Q: A tryptophan sits among the target's strands, with aspartates nearby. What protein is this, and what binder faces it?

A: The target is an Imm53 family immunity protein from Pectobacterium, possibly a single domain, and the design is an 85-residue minibinder. All structures and outcomes here are computed predictions about the interface, not measurements.

Q: Take these as the starting sequences.

Target: MNNEILLYLQSWYLSKCNGEWEHHHGIDISTIDNPGWKVVLTGENGRRSIEMNNDLDESDWVVIKANDGEFKAYGDPEKLNFIFEKLKEWLD

Binder: GRIVKIDARDFRSAEELIDFMYQQAQQIVREAAARGEPARIAFQVEFKGVEYPGMTPQEAKALIRAGVREMKRRLGDEVRVHFFD

Predicted complex (target, then binder):
């Protein structure tokens, strides 16, 4: 497990909390029955876009659509850490 | 692999969307067979804000996933779907 990414996201979340933002925004991580992972972060602004569409086969796929304020990613069961690495890059 | 992007708002029901997906899959399989290759199909469905009459979004997605499993069984090729919602 990559503790650096988890600590990074924890620190990011704390930095965003201001008594209002956290009532509307945050990060949502869920499993999907594809099977796979869905990761969505809202409430940013001014971020660089990331577009990735590597959908090779049932066991090797990931799709990322990130704009200036929203990061949205979907991946196969083994892609969670990869998605978190891309989320950190988007937040850097 | 072949990626097919679909906007679910263009359809009035999950059944209509499934029929469209199957027609697309059949055509892609025929084209791949003409080249002597297996087809590999990924449907990428924009589904945000979609509500078909008589079912929840979750029920609609479940029905569409079941349709894709049937396509995979009938066509003998790899067919996948995931939803952007």
């Amino acid at each position: 497990m990559n503790n650096e990414i988890l600590l990074y996201l924890q620190s990011w979340y704390l930095s965003k909390c201001n008594g209002e933002w956290e009532h509307h925004h945050g990060i949502d991580i869920s499993t999907i029955d594809n099977p796979g992972w869905k990761v969505v972060l809202t409430g940013e602004n001014g971020r660089r876009s990331i577009e990735m569409n590597n959908d090779l086969d049932e066991s090797d796929w990931v799709v990322i659509k990130a704009n200036d304020g929203e990061f949205k990613a979907y991946g196969d069961p083994e892609k969670l850490n990869f998605i978190f690495e891309k989320l950190k890059e988007w937040l850097d | 692999g072949r990626i097919v992007k679909i906007d679910a708002r263009d359809f009035r029901s999950a059944e209509e969307l499934i029929d469209f997906m199957y027609q697309q899959a059949q055509q892609i399989v025929r084209e791949a067979a003409a080249r002597g290759e297996p087809a590999r199909i990924a449907f990428q469905v924009e589904f945000k804000g979609v509500e078909y009459p008589g079912m929840t979004p979750q029920e609609a997605k479940a029905l569409i996933r079941a349709g894709v499993r049937e396509m995979k069984r009938r066509l003998g090729d790899e067919v996948r779907v995931h939803f952007f919602d």

Where do they meet?

A: The binder's third strand lies along target D55, D57, E58, V63, Y74 and that tryptophan, W61. Its second helix reaches target D33 and N34.

Q: What happens with E to D at position 78 and F to Y at position 84?

A: Binder E78, in a loop, grazes target D57 and E58, while F84, on the third strand, rests on target V63 and Y74. The variant is less likely to bind, by the model, and has no reliable pose. The added hydroxyl may suit that hydrophobic patch poorly, but either replacement could be responsible.

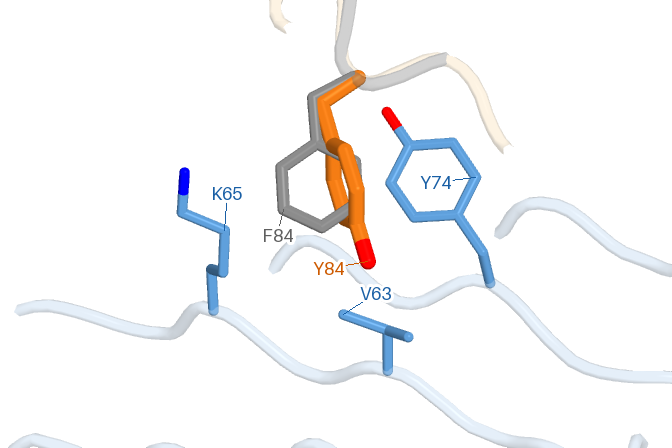
F to Y at position 84, overlaid on the earlier pose near target V63, K65 and Y74, with the old side chain gray, the new one orange and target residues blue. Only one of the repeated predictions is pictured each time, with dashes for its possible hydrogen bonds; a bond that most other predictions lack is treated as absent in the text.

Q: And H to W at position 82 with F to M at position 83?

A: On the third strand, binder H82 leans on target W61, and F83 brushes target Y74. The model makes binding less likely. No dependable pose emerges; tryptophan may be too bulky, though the two effects cannot be separated.

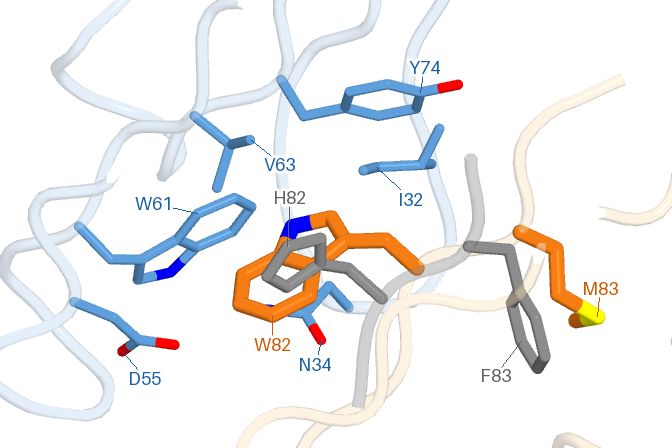
H to W at position 82 and F to M at position 83, near target N34, W61 and Y74.

Q: What about Q to E at position 44?

A: Binder Q44, on the second strand, hydrogen bonds to target N53 and D55. Predicted binding becomes less likely, with no settled pose. Glutamate probably loses the amide's hydrogen bond donor while putting negative charge beside D55.

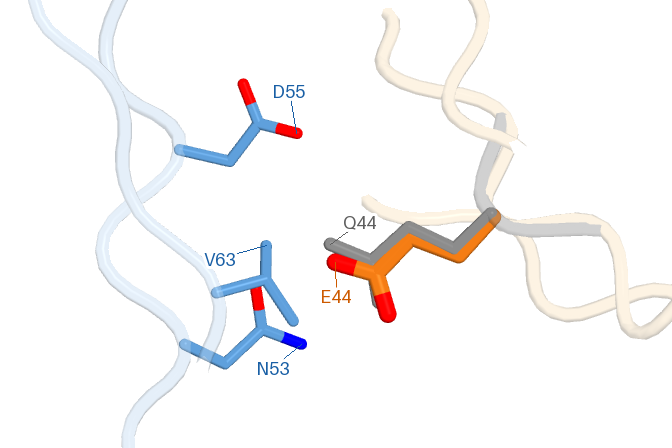
Q to E at position 44, overlaid on the earlier pose near target N53 and D55.

Q: Suppose E to D at position 78 comes with F to L at position 84?

A: Again, binder E78 skims target D57 and E58, and F84 covers target V63 and Y74. This pair is less likely to bind, by the model, and its placement is uncertain. Branched leucine may fit the patch badly, but D78 remains a possible cause.

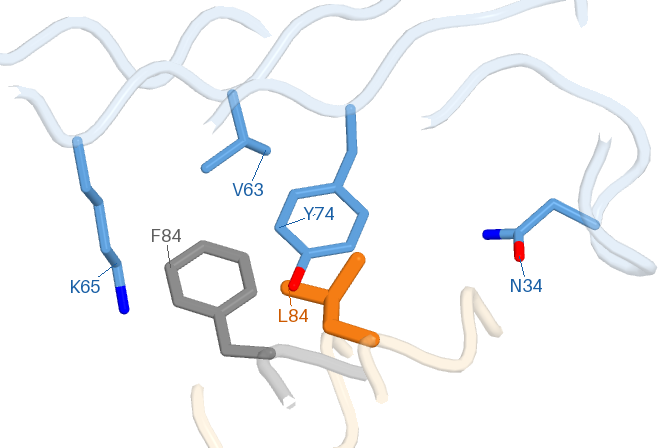
F to L at position 84, near target V63 and Y74.

Q: And E to V at position 78 alone?

A: Binder E78 has only its faint contact with target D57 and E58. Binding is about as likely as before, by the model. Valine makes no lasting contact, suggesting the glutamate contributes little. The starting design remains the baseline.

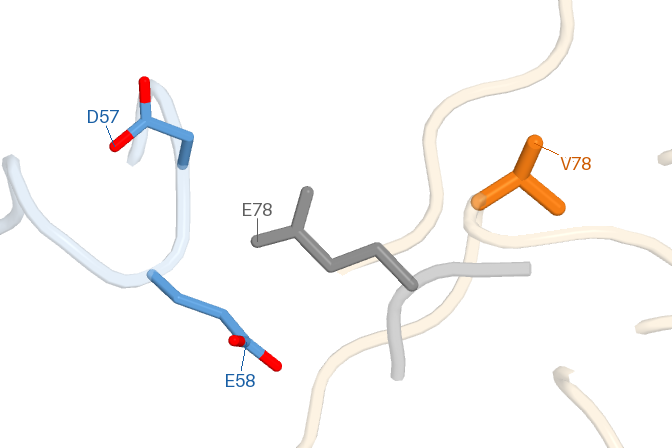
E to V at position 78, near target D57 and E58.

Q: How does Q to P at position 44 fare?

A: It removes the binder amide that bonds to target N53 and D55. The model rates this variant less likely to bind and cannot place it confidently. Like glutamate, proline lacks that donor, and it may also distort the strand.

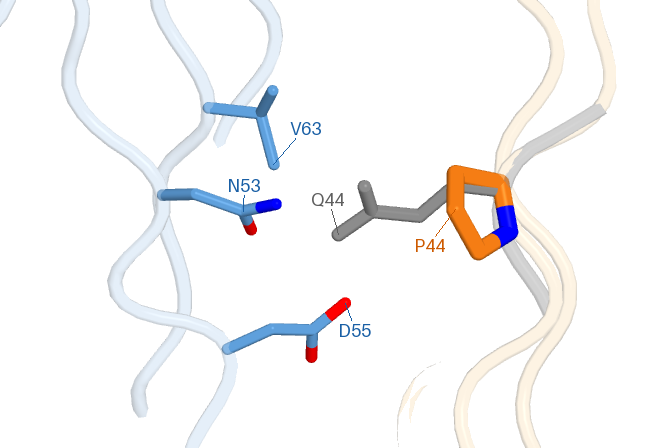
Q to P at position 44, overlaid on the earlier pose near target N53 and D55.

Q: What does R to Y at position 80 do?

A: Binder R80, on the third strand, forms a salt bridge and a backbone hydrogen bond with target D55, and lies against D55, D57 and E58. The variant is far more likely to bind, by the model, and becomes the baseline. Tyrosine keeps that packing and hydrogen bonds to D55. Binder H82 gains contact with target N34 and E58, including a bond to E58's backbone, while binder R65 stops packing on N34. The rigid ring plausibly seats the strand better.

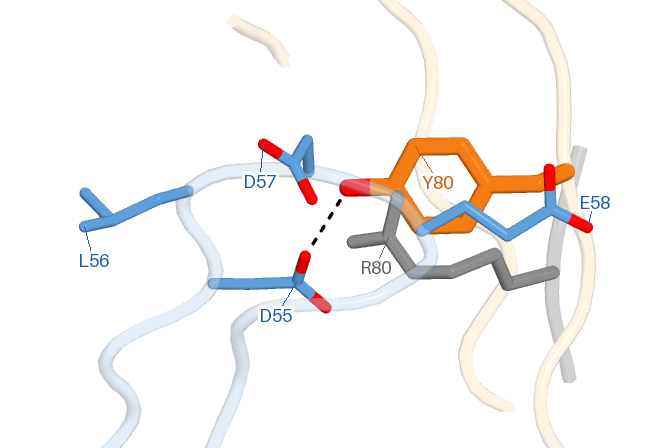
R to Y at position 80, near target D55, D57 and E58.

Q: And D to Q at position 77?

A: Binder D77 sits in a loop with no persistent target contact. The predicted likelihood of binding hardly moves, so the baseline stays. Glutamine makes none either, and the salt bridge from binder K72 to target E58 disappears at no evident cost.

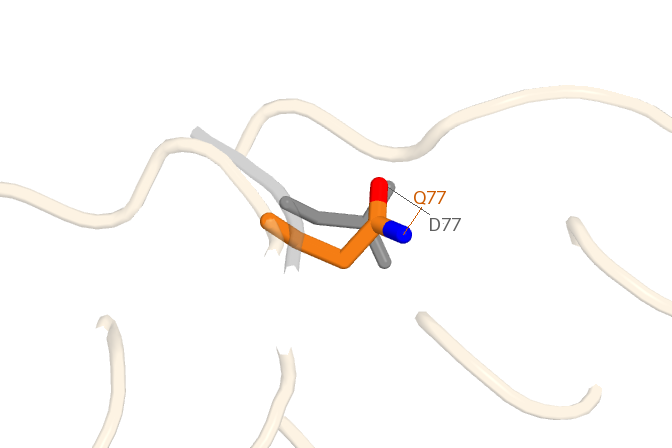
D to Q at position 77, with no target residue close enough to draw.

Q: What about K to E at position 48?

A: Binder K48, in a loop, sits near the like charge of target K72. By the model, the variant is more likely to bind, and it is carried forward. E48 forms a salt bridge with that lysine, apparently turning repulsion into attraction, although binder D85 now lies near the negative target D33.

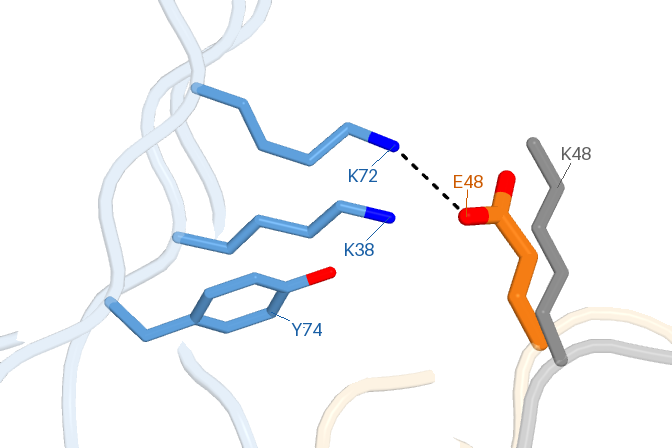
K to E at position 48, near target K38, K72 and Y74.

Q: And I to N at position 3?

A: In the baseline, binder I3, on the first strand, packs against target D55. Binding becomes far less likely in the model. Asparagine hydrogen bonds to target N53 instead, which seemingly cannot make up for lost hydrophobic packing.

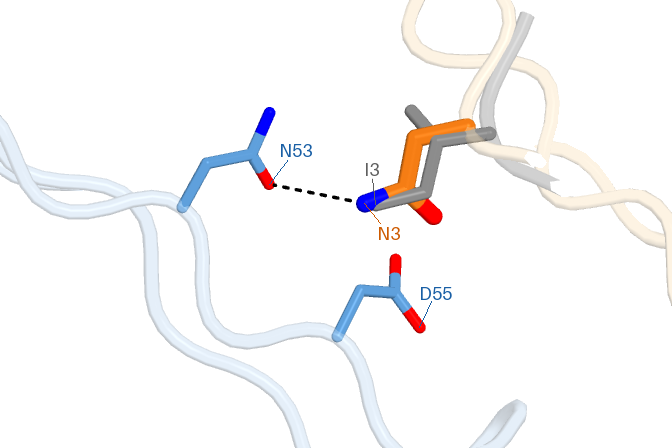
I to N at position 3, near target N53 and D55.

Q: What comes of F to P at position 84?

A: Binder F84 now spans target W61, V63 and Y74. The model finds this variant much less likely to bind, with no trustworthy pose. Proline probably cannot cover the patch and may disrupt the strand's backbone.

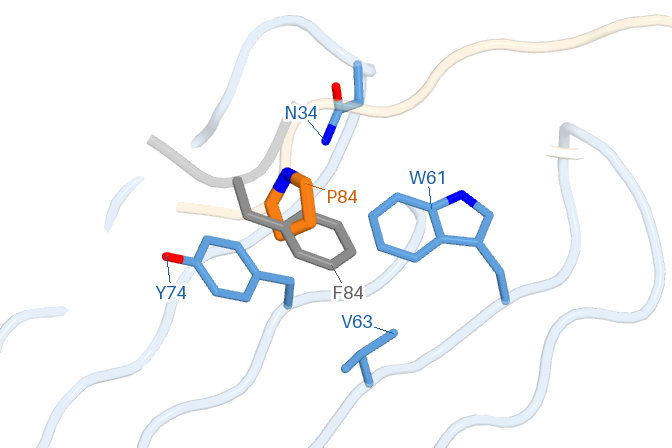
F to P at position 84, overlaid on the earlier pose near target W61, V63 and Y74.

Q: And D to A at position 85?

A: Binder D85, the terminal residue, lies near target D33 and bonds through its backbone to target K38. The variant is less likely to bind, by the model. Alanine keeps that bond and removes the like charge. Binder E48 gains a salt bridge to K38, and binder H82 trades packing on target N34 for a hydrogen bond to D55. These mixed changes do not clearly explain the decline.

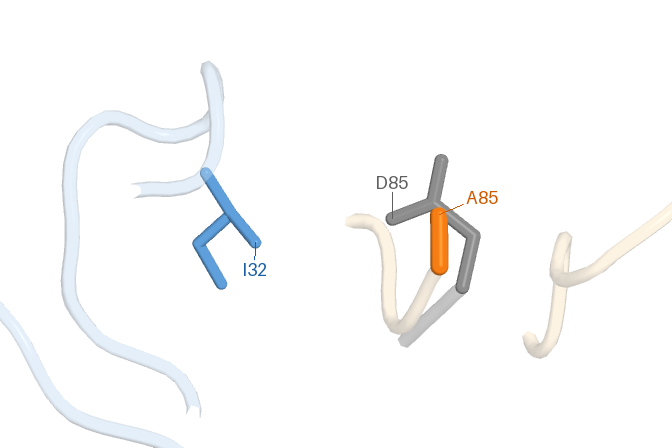
D to A at position 85, near target I32.

Q: What about R to Y at position 40?

A: Binder R40, on the second strand, makes a salt bridge with target D55 and bonds to its backbone. Predicted binding is less likely. Tyrosine holds no stable contact, and binder E78 ends up near the like charge of target E58. This position seems to need arginine's charge and reach.

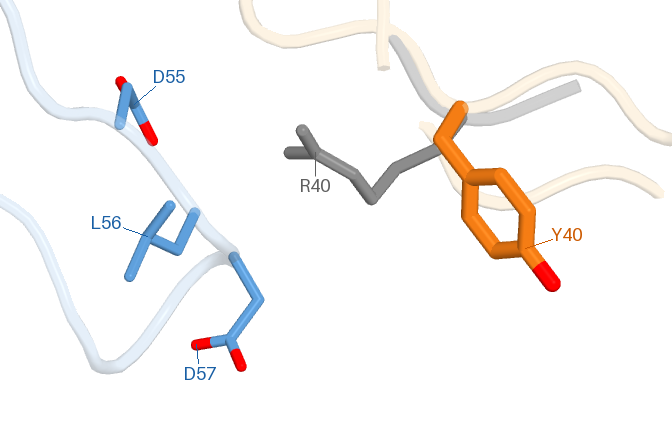
R to Y at position 40, near target D55, L56 and D57.

Q: And I to L at position 3 with F to M at position 84?

A: Binder I3 rests on target D55, and F84 on target W61, V63 and Y74. The model sees little difference in the likelihood of binding, leaving the baseline unchanged. Leucine only grazes target N53 and D55, while methionine covers the same patch as phenylalanine. Binder E48 gains a salt bridge to target K38, and D85's proximity to target D33 is lost. Both replacements stay hydrophobic, which may explain why the pair is tolerated.

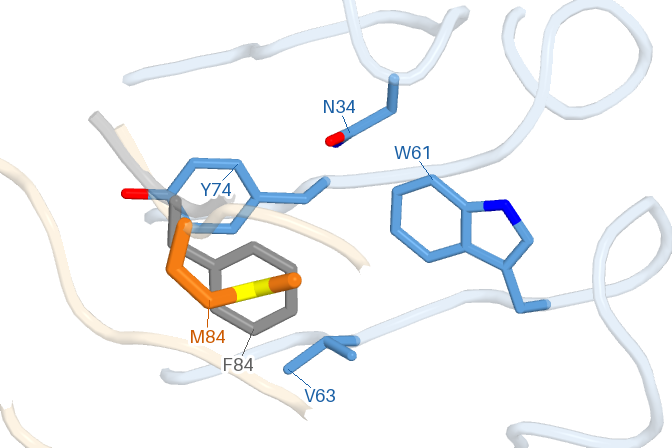
F to M at position 84, near target W61, V63 and Y74.

Q: How about R to V at position 65?

A: From the second helix, binder R65 forms a salt bridge with target D33 and bonds to its backbone. The variant is far less likely to bind, by the model. Valine has no consistent contact, presumably being too short and uncharged, and a bridge from binder E48 to target K38 does not compensate.

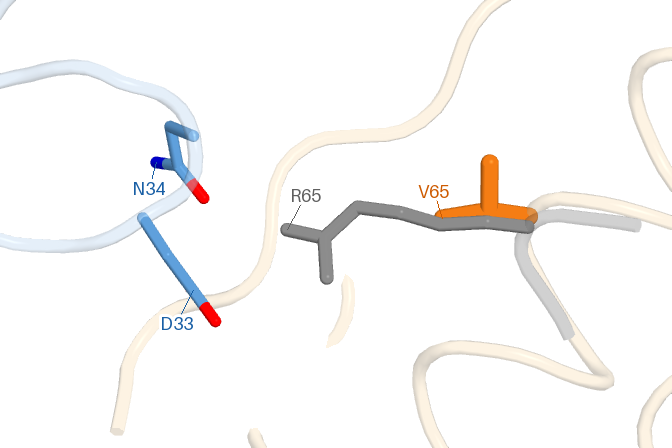
R to V at position 65, near target D33 and N34.

Q: And Y to R at position 80?

A: Binder Y80 hydrogen bonds to target D55 and lies across D55, D57 and E58. The model makes binding far less likely. Arginine restores the salt bridge to D55, but binder H82 loses its contacts with target N34 and E58. This supports the inference that fit outweighs charge here.

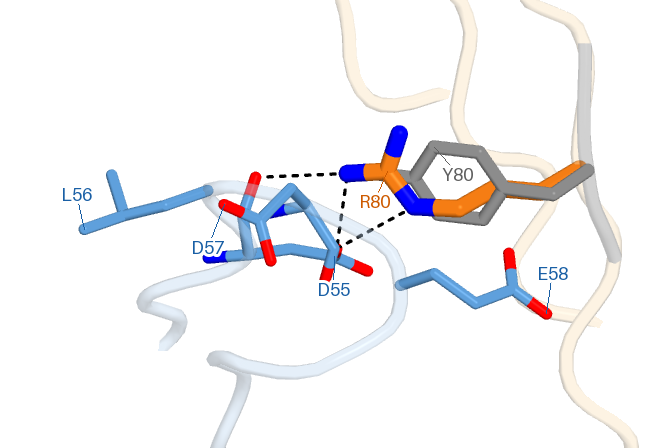
Y to R at position 80, near target D55, D57 and E58.

Q: What about R to A at position 69 with V to I at position 79?

A: Neither binder R69, on the second helix, nor V79, on the third strand, steadily touches the target. The pair is more likely to bind, by the model, and becomes the baseline. Neither new residue makes steady contact either. Binder E48 gains the bridge to target K38, but that also appears in poorer variants, so the contacts leave the gain unexplained, and neither replacement can be singled out.

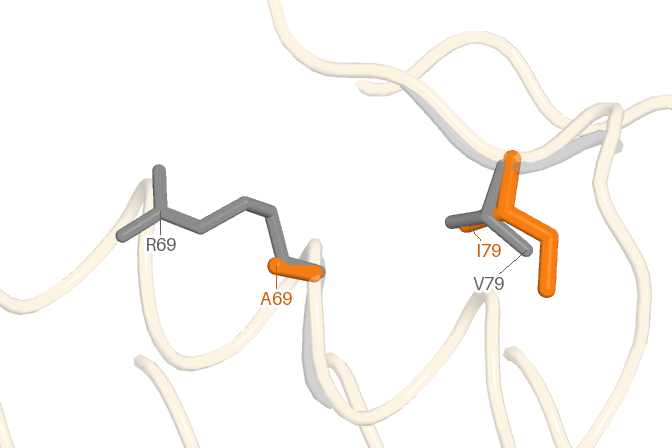
R to A at position 69 and V to I at position 79, with no target residue close enough to draw.

Q: And K to L at position 5?

A: Binder K5, on the first strand, just brushes target N53. Predicted binding is about equally likely, and the baseline holds. Leucine's contact is similarly faint, and the bridge from binder K72 to target E58 again seems dispensable.

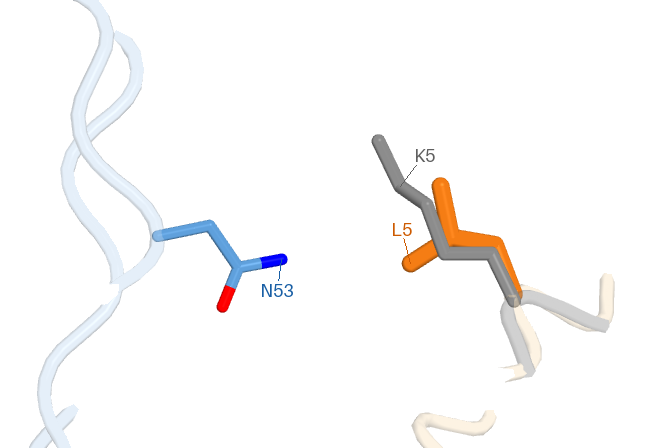
K to L at position 5, near target N53.

Q: What does R to Q at position 40 do?

A: Binder R40 now bonds to the backbones of target D55 and L56, packs on L56 and keeps its salt bridge to D55. The variant is less likely to bind, by the model. Glutamine retains only the L56 backbone bond, though binder H82 gains a hydrogen bond to D55. As with tyrosine, the missing positive charge is the likely cause.

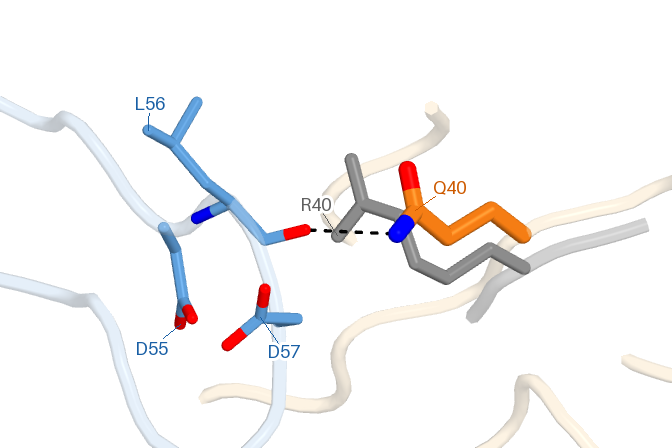
R to Q at position 40, near target D55, L56 and D57.

Q: Which design comes out best overall?

A: The one with R to Y at position 80, K to E at position 48, R to A at position 69 and V to I at position 79. By the model, it is far more likely to bind than the start, and its interface is confidently predicted.

Final sequence: GRIVKIDARDFRSAEELIDFMYQQAQQIVREAAARGEPARIAFQVEFEGVEYPGMTPQEAKALIRAGVAEMKRRLGDEIYVHFFD

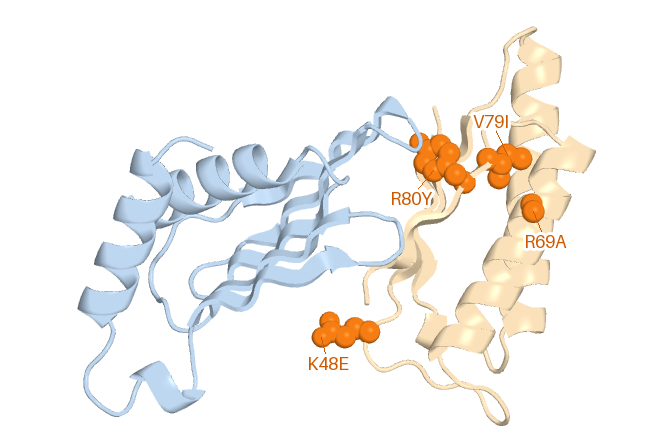
The whole final complex, with the target pale blue, the binder pale orange and side chains that differ from the start as orange spheres.

Q: What does this target want from a binder?

A: The predictions favor surrounding target D55 with varied chemistry: arginine at binder position 40, glutamine at 44, tyrosine at 80 and a hydrophobic residue at 3. They favor binder R65 against target D33, and E48 facing target K38 and K72. Around target W61, the best design keeps H82 and F84, with methionine at 84 tolerated alongside L3.

The predictions disfavor proline at binder positions 44 or 84, glutamate at 44, asparagine at 3, alanine at 85 and removing the arginines at 40 or 65. Positive charge suits this acidic surface only in places: at position 80, they strongly prefer tyrosine's ring to arginine's salt bridge.